Q: What is the target?

A: It is a bacterial toxin of the BrnT family. The site combines an exposed stretch of strands, including hydrophobic side chains, with nearby loops and helices rich in basic residues.

Q: The target sequence is: MWVDDLIWMPDIVEKLAAVHEVTQDEVEEVFRNRPRFRFIESGNIQGEDVYSAEGRTDVGRYLAVFFILKSTCQALIISARKMTGRERKRYGRK

The starting binder, an 89-residue minibinder, is: MNLMSRFYSGLSKEQRKQLLEELKALGKKYGFPEEEADAMVKRLMADPKSANFVVVINLLDYVPAEELYEVLSRFFSPSQVKRIRDKLE

The predicted pose of the binder on its target:
């Protein structure tokens, strides 16, 4: 799977900062730092599938990022947060 | 049909109404936007097949995961809840 670019809605940028203390820059770092992608579910239409990207920021913060993969290979960001303990443990076993 | 659509559509109309009422109440407790909650309820009552993981992901931005899964466990089997949890963790 390949992601060319991220699509950001202003409401999502605000939510991530307020609720999860995750910046837009941190999410972009995760995508640059060889994230692990997981398929979540098929969309109702083609090119709307839901994935997660698990990875690290430049300073080593572990994030899980949820997105819709558009047919243009752009990721529409839905949410991002710190990995749970379970996710961090699974990610470390890779 | 995706996983959430299958699980949600498998509920009776009354069960779907009760689930959405409980999710809306839980979202309100934790500051989930009321306009977004109302739109969610309207859409999912009118079109059960439109249910998806984006709904769950959006709720998890506000609602503690264990409280969300507790609500889900009143409507879905333990195996169904485990499958949902496994996708999101």
């Amino acid at each position: 799977m390949w992601v060319d670019d991220l699509i950001w809605m202003p409401d999502i940028v605000e939510k991530l900062a307020a609720v999860h203390e995750v910046t837009q820059d941190e999410v972009e770092e995760v995508f640059r730092n060889r994230p692990r992608f997981r398929f979540i579910e098929s969309g109702n239409i083609q090119g709307e599938d839901v994935y997660s990207a698990e990875g690290r920021t430049d300073v080593g913060r572990y994030l899980a990022v949820f997105f819709i993969l558009k047919s243009t290979c752009q990721a529409l960001i839905i949410s991002a947060r710190k990995m749970t303990g379970r996710e961090r443990k699974r990610y470390g076993r890779k | 049909m995706n996983l959430m659509s299958r699980f949600y559509s498998g509920l009776s109309k009354e069960q779907r109404k009760q689930l959405l009422e409980e999710l809306k109440a839980l979202g309100k407790k934790y500051g989930f936007p009321e306009e977004e909650a109302d739109a969610m309820v309207k859409r999912l009552m009118a079109d059960p097949k439109s249910a998806n993981f984006v709904v769950v992901i959006n709720l998890l931005d506000y609602v503690p995961a264990e409280e969300l899964y507790e609500v889900l466990s009143r409507f879905f089997s333990p195996s169904q809840v485990k499958r949902i949890r496994d996708k999101l963790e």

How do they meet?

A: The binder's fourth helix lies against target Lys15, Ile40, Phe66 and Ile78, while its C-terminal end reaches target Arg38, Arg81, Arg86 and Arg90. All structures and binding outcomes here are computer predictions, not measurements. Each round mutates the baseline, meaning the best design so far.

Q: What happens with L3H, S50W and E89Y?

A: They give a large predicted loss. Binder Leu3 and Ser50 only graze target Glu41 and Asn44, while Glu89, the final residue, rests against target Thr84 and makes a backbone hydrogen bond to Arg90. The variant has no reliable placement, so its new contacts are unknown.

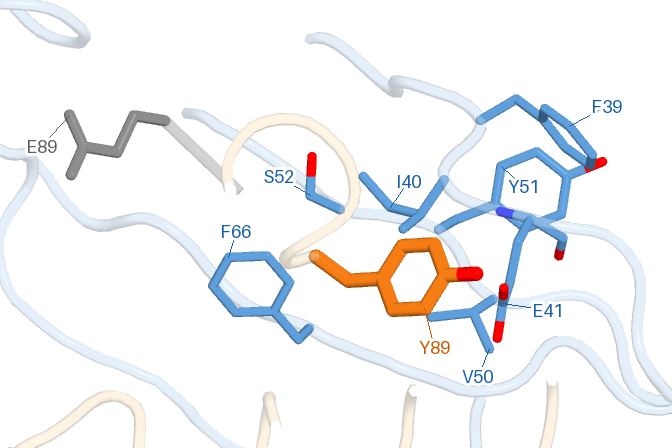
E89Y is overlaid on the baseline pose with target Phe39, Ile40 and Phe66, the old side chain in gray, the new in orange and target residues in blue. Each close-up shows one of several predicted models, with close polar atoms joined by dashes; a bond that most other predictions lack is treated as absent in the text.

Q: And Y62Q with E89Y?

A: Again the predicted loss is large, and the binding mode is uncertain. Binder Tyr62 lies against target Lys15, and glutamine lacks its broad ring. E89Y is common to both rounds, which makes it suspect without isolating it.

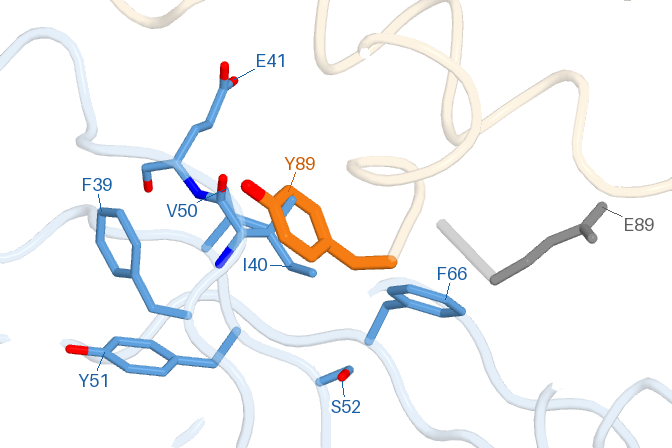
E89Y is overlaid on the baseline pose, with target Ile40, Glu41 and Phe66.

Q: What about M4Y and D86S?

A: The pair is predicted to be deleterious. In the first helix, Tyr4 gains a backbone hydrogen bond to target Glu41. In the last, Ser86 trades the aspartate's salt bridge with target Arg86 for a backbone bond to Arg38. The lost charge pair may outweigh the new bonds.

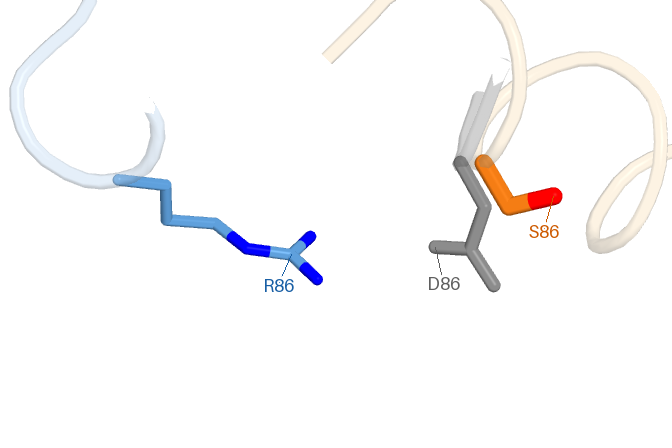
D86S is shown with target Arg86.

Q: How do S50Y, V54F and E89W fare?

A: They bring a large predicted loss, with no dependable pose. All three add bulky rings, including where binder Val54 meets target Ile78. Crowding is plausible, but no single mutation can be blamed.

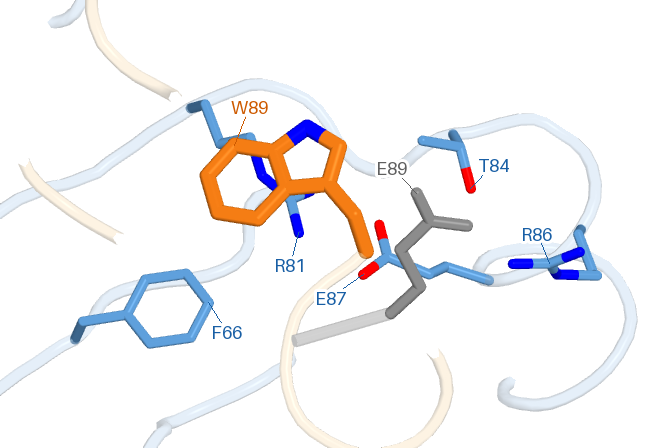
E89W is shown with target Arg81, Thr84 and Arg86.

Q: What do N52Q, F53E and L88S do?

A: They are predicted to be strongly deleterious, and the binder's position becomes unclear. Its Asn52 only brushes target Glu41, but Phe53 nestles against Ile40 and Glu41, where glutamate would put acid beside acid. Serine also removes hydrophobic bulk from binder position 88, whose backbone bonds to target Arg81.

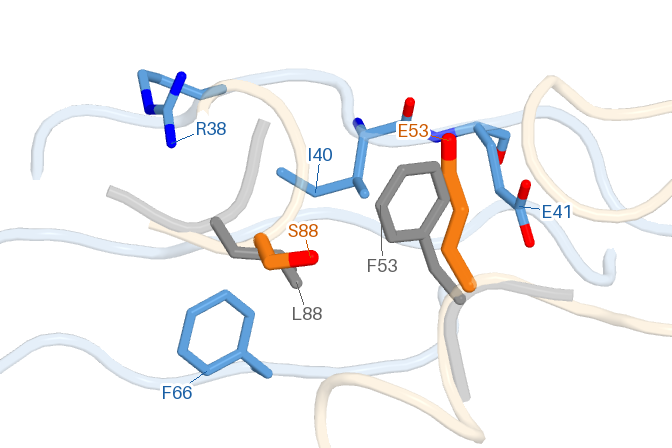
L88S and F53E are overlaid on the baseline pose, with target Ile40, Glu41 and Phe66.

Q: And D61K with L88F?

A: The result is a large predicted loss. Binder Asp61 forms a salt bridge with target Lys15 and hydrogen bonds with His20 and Ser79. Lysine would presumably turn that attraction into repulsion, although no trustworthy pose emerges and Phe88 may contribute.

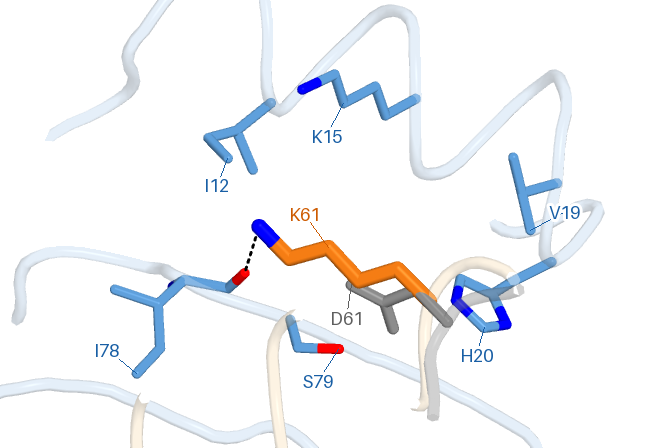
D61K is shown with target Lys15, His20 and Ser79.

Q: What comes of N2D and F53Y?

A: A predicted loss follows. Binder Asp2 loses the asparagine's hydrogen bond to the backbone of target Ser42 and puts a negative charge near Glu41. Tyr53 keeps the phenylalanine's contacts, so N2D seems the likelier cause.

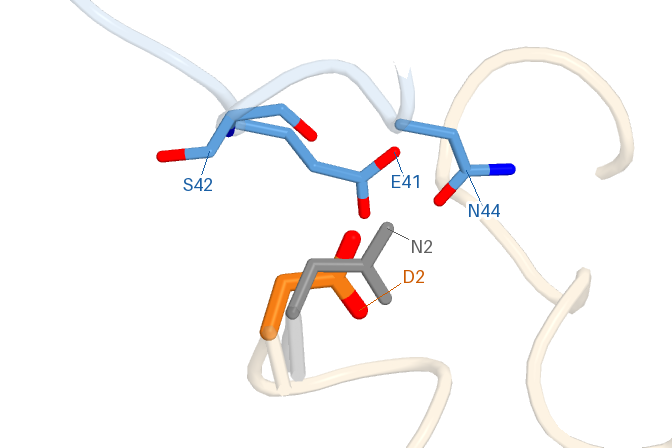
N2D is shown with target Glu41, Ser42 and Asn44.

Q: How about F53M and E70G?

A: They give a large predicted gain and become the baseline. Like phenylalanine, binder Met53 sits against target Ile40 and Glu41 and bonds to Glu41 through its backbone. Position 70, in the fifth helix, makes no lasting target contact before or after. Flexible methionine may fit better, but the contacts do not explain the gain or show which mutation earns it.

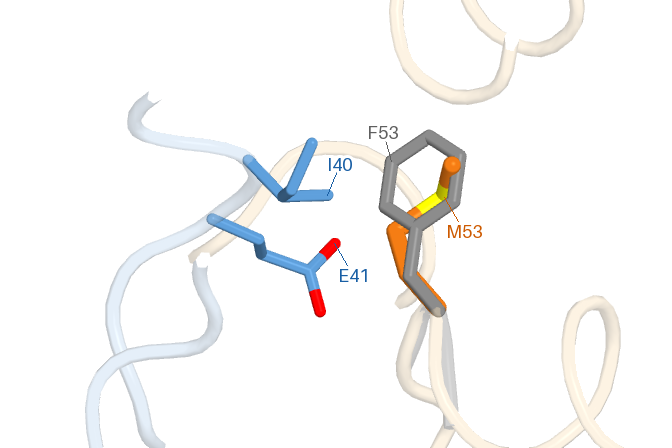
F53M is shown with target Ile40 and Glu41.

Q: What follows from L3M and V55H?

A: They are predicted to be neutral and are not kept. Binder Met3 skims target Glu41 as leucine does, and position 55 stays clear of the target. Binder Asn2 gains a hydrogen bond to Glu41, without evident benefit.

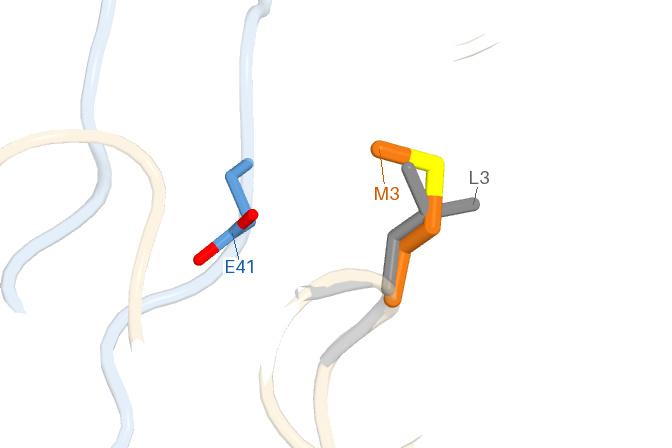
L3M is shown with target Glu41.

Q: And D86E, K87F and L88F, all in the last helix?

A: Together they cause a large predicted loss. Binder Glu86 keeps its charge but loses the salt bridge to target Arg86. Phe87 retains the backbone bond to target Arg38 and contact with Ile40, but not lysine's hydrogen bond to the Ile40 backbone. Phe88 rests on target Phe66 without the backbone bond to Arg81. Ring packing apparently cannot replace these polar links.

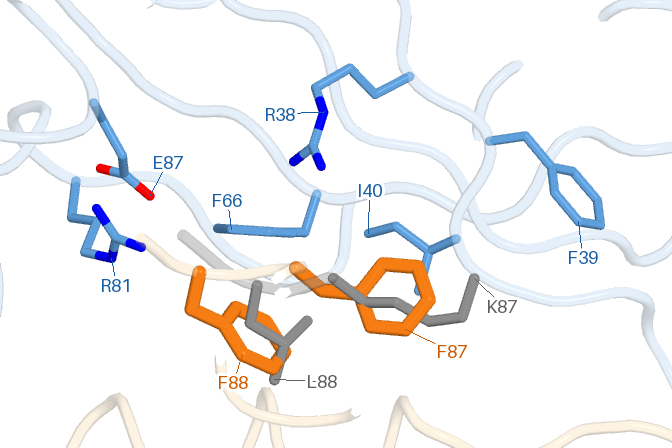
K87F and L88F are shown with target Arg38, Ile40, Phe66 and Arg81.

Q: What about N2K, N52V and D61Y?

A: This set is predicted to be strongly deleterious, leaving no credible pose. Binder positions 2 and 52 adjoin target Glu41, which lysine might suit. Tyrosine, however, removes Asp61's charge and may not fit among target Lys15, His20 and Ser79.

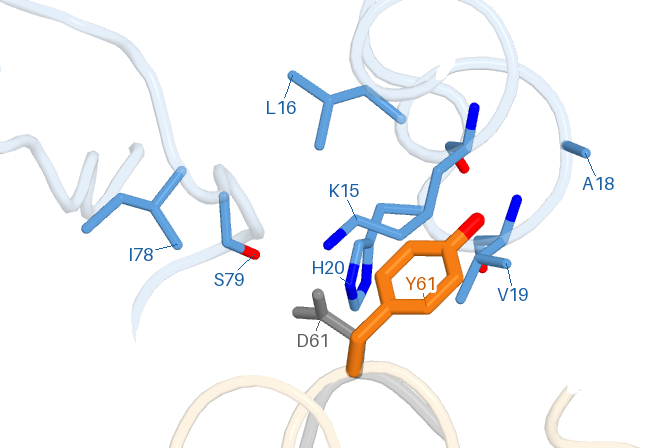
D61Y is overlaid on the baseline pose, with target Lys15, His20 and Ser79.

Q: How do K49Y and I57L turn out?

A: They amount to a predicted loss. In a binder loop, Tyr49 loses lysine's backbone hydrogen bond to target Asn44. Leu57 adds target Ile78 to the existing Phe66 contact, but binder Tyr62 no longer reaches target Val19. The extra packing may come at the cost of fit elsewhere.

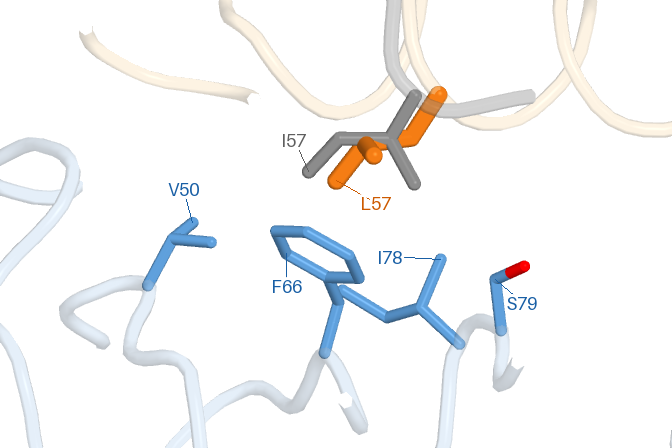
I57L is shown with target Val50, Phe66 and Ile78.

Q: And Y62L with E89D?

A: These are predicted to be deleterious. Binder Leu62 keeps target Val19 but loses Lys15. Asp89 gains a hydrogen bond to target Thr84, yet forfeits the salt bridge that Glu89 makes with Arg86 in this baseline and sits near acidic Glu87. Side-chain reach may matter at both positions.

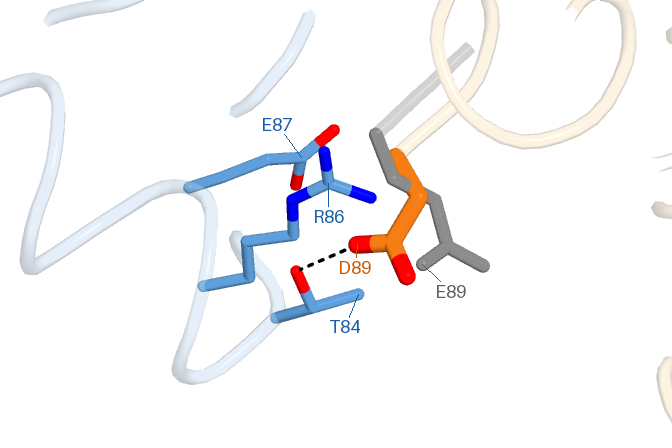
E89D is shown with target Thr84, Arg86 and Glu87.

Q: What happens with D61N and D86Q?

A: Swapping both acids for amides gives a predicted loss. Binder Asn61 still hydrogen bonds to target His20 and Ser79 and adds a bond to the Ile78 backbone. However, the salt bridges to target Lys15 and Arg86 both disappear, as does binder Tyr62's contact with target Val19. This suggests that charge matters beyond hydrogen bonding.

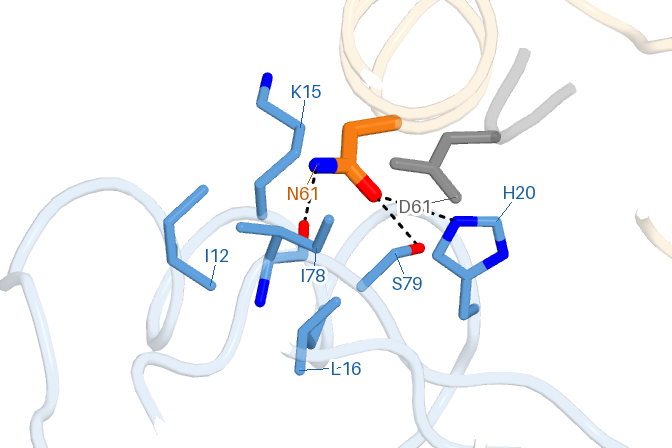
D61N is shown with target Lys15, His20, Ile78 and Ser79.

Q: What do L3M, K13E and A37L bring?

A: They are predicted to be beneficial and form the new baseline. Binder Met3 still only grazes target Glu41, and positions 13 and 37, in the second and third helices, make no persistent target contact. Binder Asp86 gains a backbone bond to target Arg38. Since L3M is neutral alongside V55H, the other two may act indirectly, through overall charge or the binder's fold, but neither is isolated.

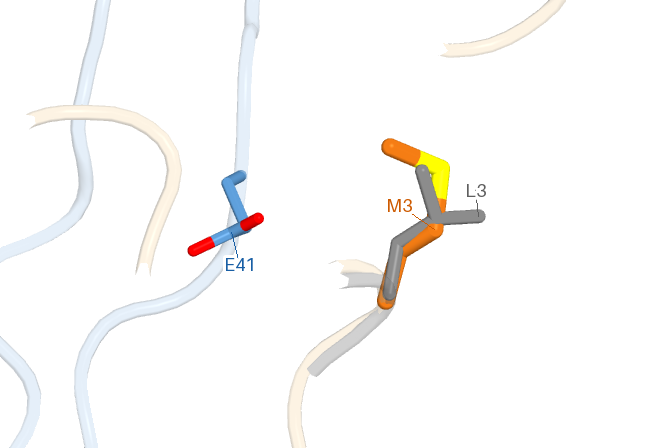
L3M is shown with target Glu41.

Q: And V54I with L88R?

A: The predicted loss is large. Binder Ile54 extends its packing from target Ile78 to Val50 and Ile68. Arg88 keeps leucine's Phe66 contact and backbone bond to target Arg81, but places a positive charge beside that arginine. Repulsion is a likely cost, though isoleucine could also crowd its site.

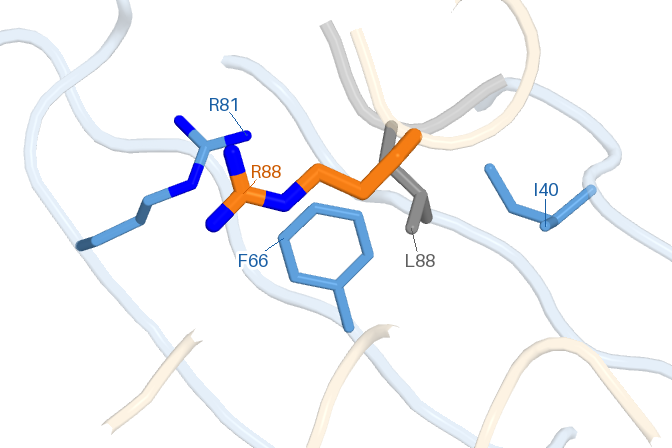
L88R is shown with target Ile40, Phe66 and Arg81.

Q: Which design is best overall?

A: It carries L3M, K13E, A37L, F53M and E70G, with a confidently modelled interface and a large predicted gain over the start. Its sequence is: MNMMSRFYSGLSEEQRKQLLEELKALGKKYGFPEEELDAMVKRLMADPKSANMVVVINLLDYVPAEELYGVLSRFFSPSQVKRIRDKLE

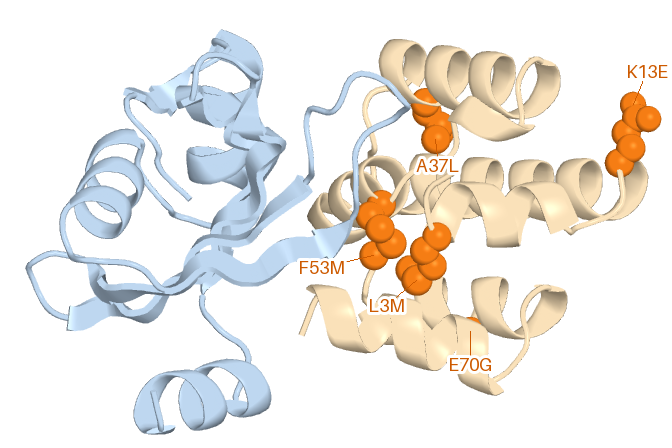
The final complex shows the target in pale blue, the binder in pale orange and the side chains that differ from the start as orange spheres.

Q: What does this target want from a binder?

A: The predictions favor a fourth helix with moderately sized hydrophobic side chains: Met53 against target Ile40 and Glu41, Val54 against Ile78, and Ile57 against Phe66. On the same helix, they favor acidic Asp61 for target Lys15, His20 and Ser79, and aromatic Tyr62 across Lys15 and Val19.

At the binder's C-terminus, they favor Asp86 for target Arg86, Lys87 for the Ile40 backbone, Leu88 against Phe66 and the longer acid, Glu89, at the tip. Backbone bonds tie this stretch to target Arg38, Arg81 and Arg90. At the other end, neutral Asn2 suits target Glu41.

They disfavor like charges near target Lys15, Glu41 and Arg81, lost salt bridges, and bulky rings in the binder's last three positions, even where packing increases. Because every round combines mutations, each of these preferences remains an inference.